# Reshaping a helical minibinder against a Mucilaginibacter metal-sulfur cluster biosynthetic enzyme

A proline flanked by serines, on a loop near several tryptophans, was the landmark of this site on a metal-sulfur cluster biosynthetic enzyme from Mucilaginibacter. All structures and binding outcomes here were computed, and none came from an experiment.

Target sequence: MHSFDITDPDTYIEMEAWERLRSIIDPELHVNIIDLGLVYTIRANSALRMLVVVMTLSSPSCPVGEAILQGVANCLEARFADYKTDVQLTWEPVWGFDNITEEGKKQLWG

Starting 63-residue binder: SREREIKRAIREMKTSIRKMKSTIRQLKAVEPGSKTAQLLETLLIAYAMMLGKYYRQLVKALQ

Structure prediction before any mutation:
């Protein structure tokens, strides 16, 4: 059975989470993490009241990486107070220039 | 103010240069073509773009 995605509460929560994470700025590159392409997936499970964010960082030696991950969790928990947010760091696929959106490239170049 | 813009541009240029130097040192220590090298090359490109942006901001503020 195929679902009605536009009526799916998980889809609405995921869409809002994608937008909310635009408020999280990478302090090294000064561009939001969505436009840097650092967020790979966001999955909501409204039955379990859970959000899972799979994302990477711009450098494995980035000293502010833990703060970014915590900022993502804090951002979504502030909006979805009855949800637990699990932020999963991954290094695969390797973050590359093609992950950066056209808007992200525009902001890097100015 | 004009002076505030000049100071910020210089500060950001210095920061970008420091990050580029650090990234280059890390690239020299890793295997060419590795996944780590690919990530560092992306970061180096990003810092270089930011340096150019702040340089243009400085030139504009000095006019």
């Amino acid at each position: 059975m195929h679902s009605f995605d536009i009526t799916d509460p998980d889809t609405y929560i995921e869409m809002e989470a994608w937008e909310r994470l635009r408020s999280i700025i990478d302090p090294e590159l000064h561009v939001n993490i969505i436009d840097l392409g650092l967020v790979y997936t966001i999955r909501a499970n409204s039955a379990l009241r859970m959000l899972v964010v799979v994302m990477t960082l711009s450098s494995p030696s980035c000293p502010v990486g833990e703060a970014i991950l915590q900022g993502v969790a804090n951002c979504l928990e502030a909006r979805f107070a009855d949800y637990k947010t699990d932020v999963q760091l991954t290094w695969e696929p390797v973050w590359g220039f093609d992950n950066i959106t056209e808007e992200g490239k525009k902001q890097l170049w100015g | 103010s004009r002076e505030r813009e000049i100071k910020r541009a210089i500060r950001e240029m210095k920061t970008s240069i420091r990050k580029m130097k650090s990234t280059i040192r890390q690239l020299k220590a890793v295997e060419p073509g590795s996944k780590t090298a690919q990530l560092l090359e992306t970061l180096l490109i990003a810092y270089a773009m930011m340096l150019g942006k702040y340089y243009r901001q400085l030139v504009k503020a000095l006019q």

The binder's second helix supplied most of the interface, running from target P60 and W91 past L29 and F97 to L108 and W109. Each variant was built on the best design so far, called the reference, and compared with it. Substitutions always refer to the binder.

## 1. A46→Y

With A46→Y, predicted affinity fell sharply. The alanine had sat against target L29 and L108, and the variant had no reliable pose. A rigid aromatic ring probably did not fit there.

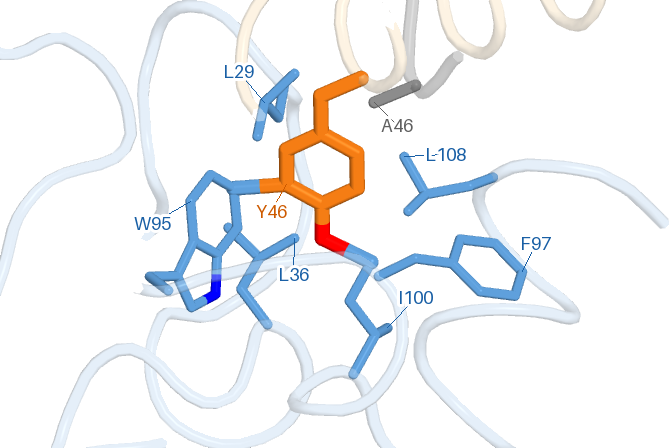
A46→Y near target L29, W95, F97 and L108, with the old side chain gray, the new one orange and target residues blue. These views use one predicted model apiece and draw its polar contacts as dashes; the text counts only contacts that most of the models share.

## 2. E12→S, M49→F, R56→S

Predicted affinity dropped steeply for E12→S, M49→F and R56→S, and docking became uncertain. Binder M49 had touched target F97, K105, L108 and W109, while R56 hydrogen-bonded to the W109 backbone. Either loss seemed likelier to matter than that of E12, which only grazed target H30.

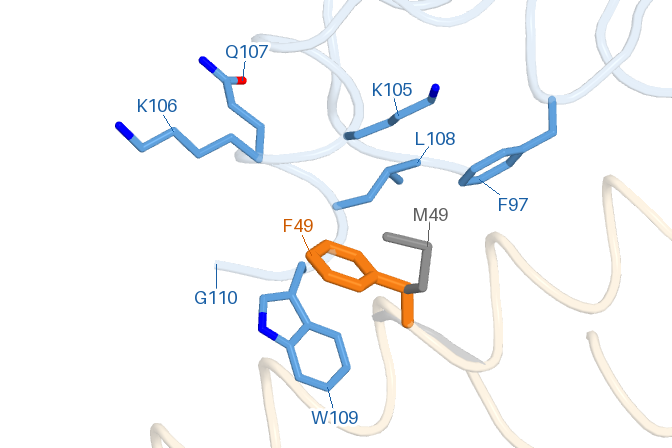
M49→F near target F97, L108 and W109, overlaid on the earlier pose.

## 3. Q26→E, Y47→H, A48→P

Combining Q26→E, Y47→H and A48→P caused a large fall in predicted affinity. No dependable pose emerged. Of the original residues, only Y47 had a steady contact, with target L29, but proline at 48 could have disrupted the binding helix itself.

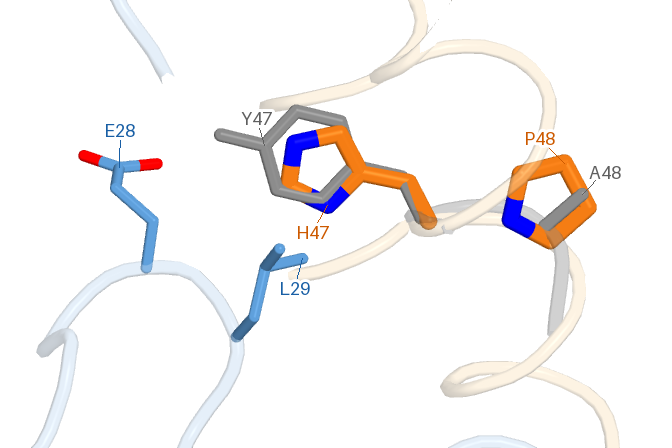
Y47→H and A48→P with target E28 and L29.

## 4. I45→E, M50→I, R56→K

After I45→E, M50→I and R56→K, predicted affinity was far lower and the pose unresolved. Binder I45 had rested on target F97, an unpromising neighbor for a carboxylate. Branched isoleucine may also have lacked M50's reach across target L29, H30 and L108.

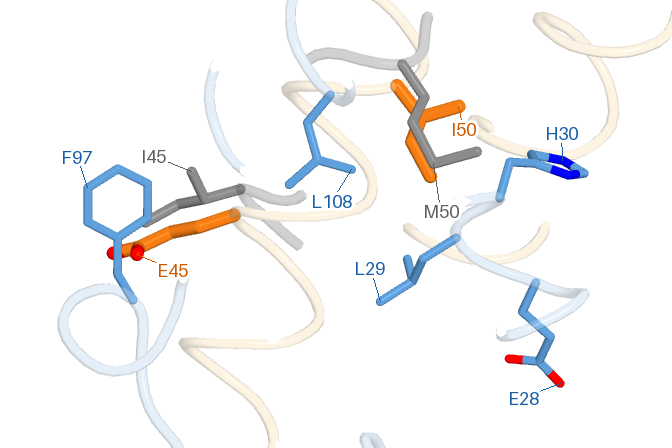
M50→I and I45→E near target L29, H30, F97 and L108.

## 5. E12→L, A46→E, Y54→G

E12→L, A46→E and Y54→G sent predicted affinity far down, leaving no trustworthy pose. Glutamate at 46 plausibly put a charge between the target's leucines. Glycine removed Y54's hydrogen bond to target H30 and may have loosened the helix.

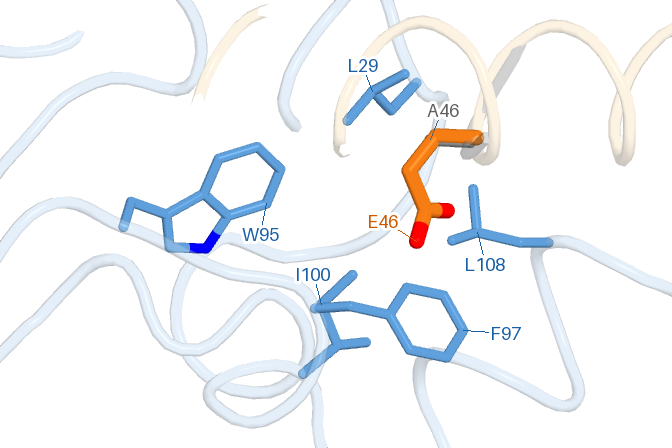
A46→E near target L29, F97 and L108, superimposed on the earlier pose.

## 6. L43→M, I45→T, M50→Y

A steep fall in predicted affinity followed L43→M, I45→T and M50→Y. Binder L43 had lain against target L29 and S58, with I45 and M50 continuing the nonpolar face. Reshaping all three may have spoiled the fit, but without a credible pose the cause stayed open.

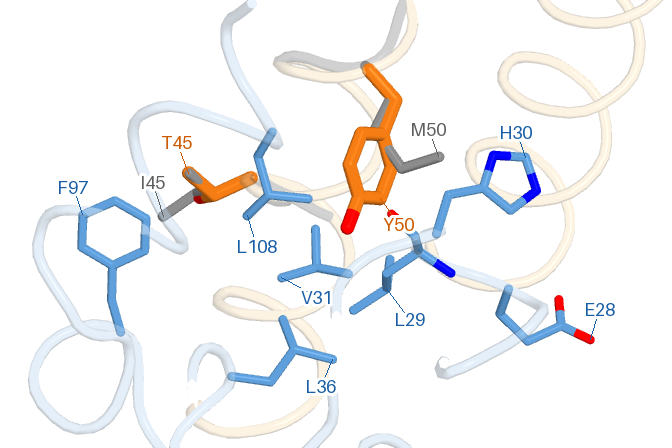
M50→Y and I45→T near target L29, H30 and F97, placed on the earlier pose.

## 7. E12→K, M50→Q, K53→F

For E12→K, M50→Q and K53→F, predicted affinity held about level. The binder, however, docked differently. Q50 hydrogen-bonded to target Q88 and the L89 backbone, and F53 met target W91, whereas K53 had engaged Q107, W109 and G110. The tie therefore said little about these residues in the original pose, and the starting design remained the reference.

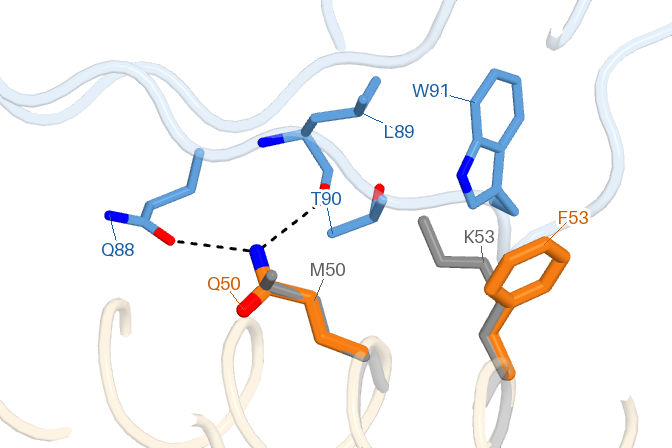
M50→Q and K53→F near target Q88, L89 and W91, with the old binder laid onto the new pose.

## 8. K35→A, L43→I, Y47→L

Predicted affinity fell heavily with K35→A, L43→I and Y47→L, and the binder found no convincing placement. Alanine could not keep K35's salt bridge to target E92, and the other substitutions altered side chains touching target L29. Any of these could have contributed.

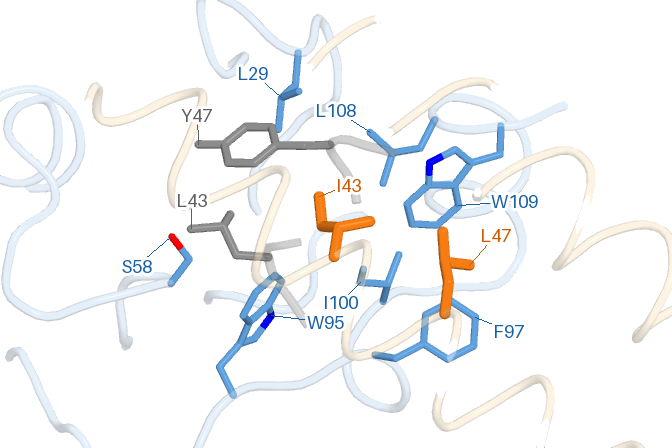
L43→I and Y47→L near target L29, S58 and W95.

## 9. Y47→H

On its own, Y47→H raised predicted affinity. Histidine kept the tyrosine's contact with target L29 and added packing and a hydrogen bond to E28, suggesting that a compact polar ring suited this acidic edge. Binder T36 and L40 also reached target P60, although T42 lost its hydrogen bond to the F97 backbone.

This became the reference. In hindsight, variant 3 probably suffered from its other substitutions.

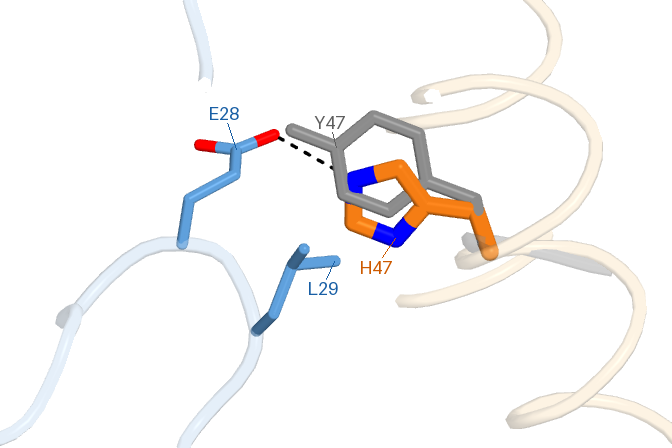
Y47→H beside target E28 and L29.

## 10. T36→V, L40→F, I45→F

T36→V, L40→F and I45→F lowered predicted affinity greatly. Valine lost threonine's contact with target P60, and binder L39 lost target S59, but the phenylalanines still touched P60 and F97, respectively. These modest contact changes did not explain so large a fall.

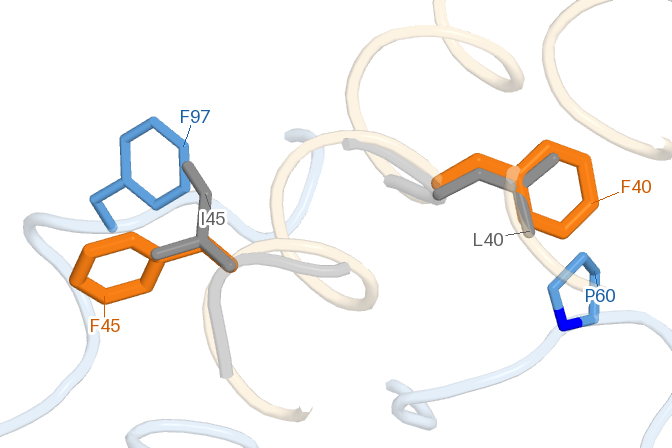
I45→F and L40→F with target F97 and P60.

## 11. A46→M, H47→F, Y54→H

With A46→M, H47→F and Y54→H, predicted affinity plunged and no pose was well supported. Phenylalanine could not donate H47's hydrogen bond to target E28, and methionine may have been the wrong shape at 46. Binder Y54 had only brushed target H30.

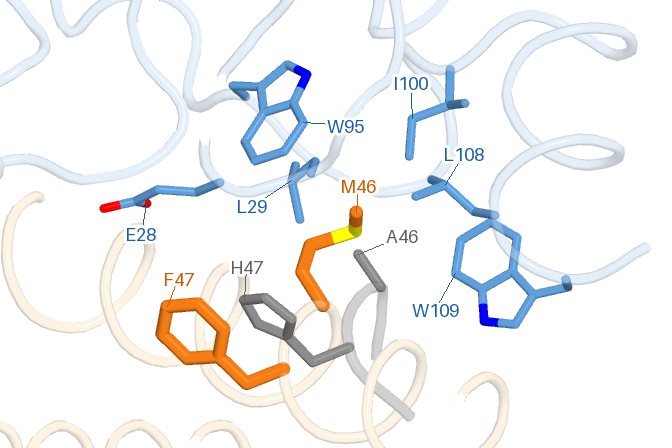
A46→M and H47→F near target E28, L29 and L108.

## 12. K19→W, L39→Q, A46→I

Predicted affinity rose with K19→W, L39→Q and A46→I. On the first helix, W19 lay against target E28 without lysine's salt bridge. Q39 kept leucine's packing on target P60 and W91 and added hydrogen bonds to the L57 and S58 backbone, which a hydrocarbon side chain cannot make.

I46 traded target L29 for W95, F97 and W109 while keeping L108, apparently filling a hydrophobic pocket. Binder H47 lost target L29, and M49 lost F97. No substitution could be credited alone, and all three entered the reference.

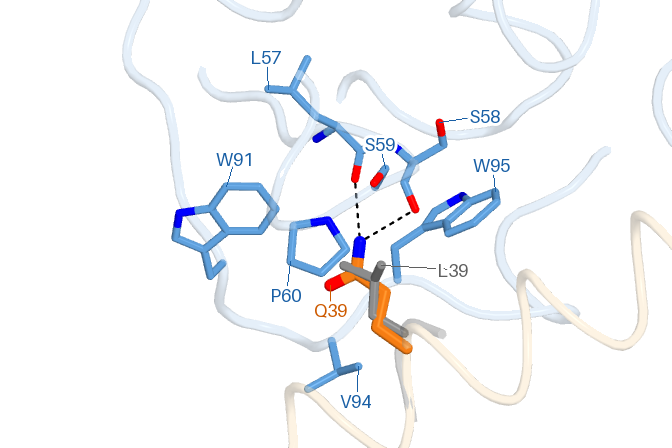
L39→Q near target L57, S58, P60 and W91.

## 13. W19→K, Q39→L, I46→V

W19→K, Q39→L and I46→V made predicted affinity fall. The salt bridge to target E28 returned, but L39 lacked the backbone hydrogen bonds. Smaller V46 touched only target L29 and L108, as alanine had, so lost aromatic packing may also have contributed.

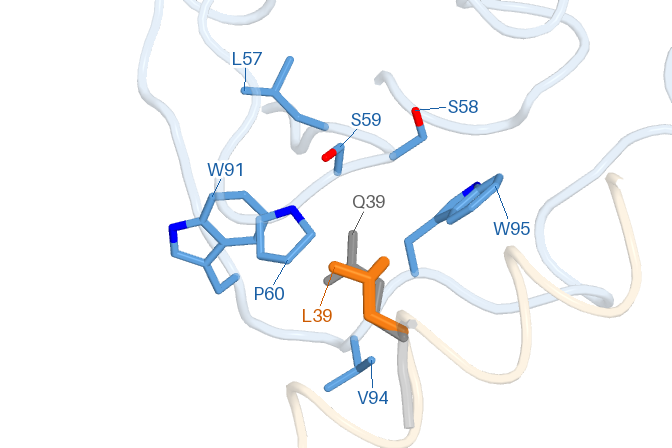
Q39→L near target S58, S59, P60 and W95.

## 14. W19→Y, Q38→D, L43→N

For W19→Y, Q38→D and L43→N, predicted affinity sank far below the reference, with no reliable docking. Binder L43 had bridged target E28, L29, S58 and S59, making polar asparagine a reasonable suspect. The changes beside target E28 and V94, at 19 and 38, could not be excluded.

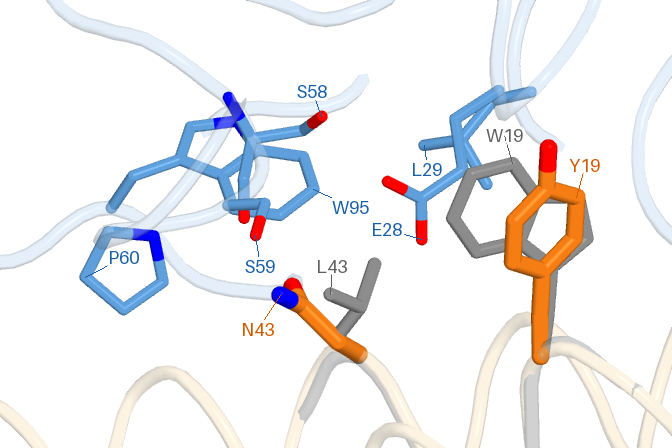
L43→N and W19→Y near target E28, L29 and S58, overlaid on the earlier pose.

## 15. W19→K, Q26→E, Q39→L

W19→K, Q26→E and Q39→L brought a large drop in predicted affinity. K19 regained its salt bridge and E26 hydrogen-bonded to target S61, yet the backbone bonds from 39 vanished, and binder L43 and M50 lost target L29. Since I46 was retained, this pointed to W19, Q39 or both being useful, although E26 clouded the comparison.

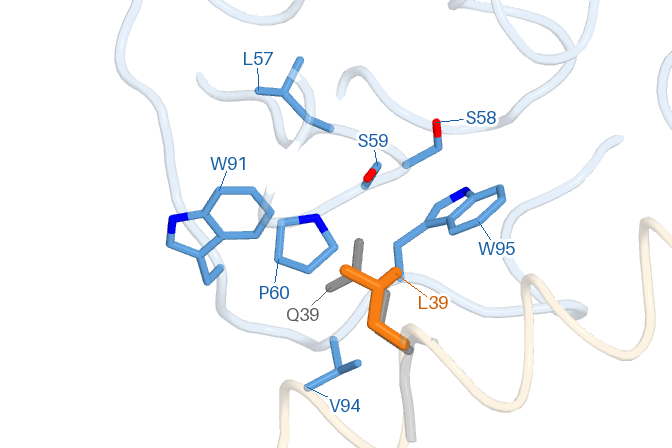
Q39→L beside target L57, S58, P60 and W91.

## 16. Q26→S, E41→M, M49→L

Q26→S, E41→M and M49→L lifted predicted affinity. Serine hydrogen-bonded to target S61, which glutamine had only skimmed, and binder Q39 gained contact with target W95. L49 touched target W109 as methionine had, while 41 still had no steady partner.

Variant 15 had also bonded to S61, so that bond alone did not guarantee a gain. All three substitutions were carried forward.

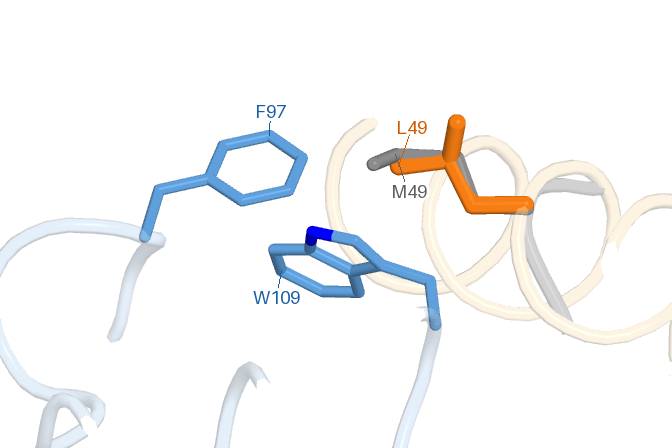
M49→L with target F97 and W109.

## 17. L40→I, L43→A, L49→M

Predicted affinity fell steeply after L40→I, L43→A and L49→M, and the pose became uncertain. Methionine at 49 had been tolerated earlier. The likelier causes were alanine leaving a gap by target L29 and S58, or isoleucine fitting target P60 less well than L40.

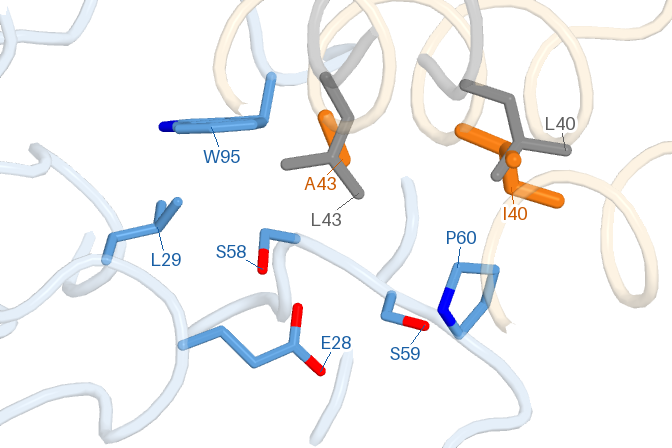
L43→A and L40→I near target L29, S58 and P60.

## The resulting design and what the predictions favored

Variant 16 was the best overall, with a confidently modelled interface and predicted affinity far above the start. It carried K19→W, Q26→S, L39→Q, E41→M, A46→I, Y47→H and M49→L.

Final sequence: SREREIKRAIREMKTSIRWMKSTIRSLKAVEPGSKTAQQLMTLLIIHALMLGKYYRQLVKALQ

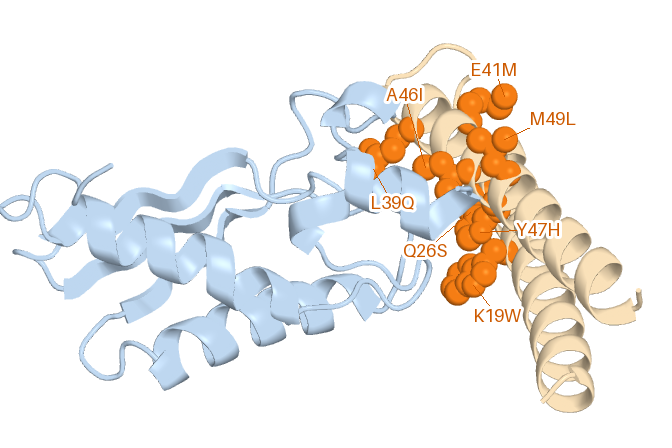
The final complex, with the target pale blue, the binder pale orange and side chains that differ from the start as orange spheres.

The predictions favored an aliphatic face on the second helix: L43 against target L29 and S58, I45 on F97, I46 among W95, F97, L108 and W109, L49 on W109, and M50 on L29 and L108. Binder T36 and L40 covered target P60, and W19 lay on E28.

Around that face they favored well-placed polar groups. Histidine at 47, bonding to target E28, was the only gain isolated to one substitution. Q39 bonded to the target's L57 and S58 backbone, and S26 to S61. Binder K35 paired with target E92, while K53 and R56 held the backbone at Q107 and W109.

The clearest thing to avoid was tyrosine at 46. On weaker evidence from combined substitutions, the predictions also disfavored acidic residues at 45 or 46, replacing L43, phenylalanine at 47, restoring K19 and L39 together, and proline within the binding helix.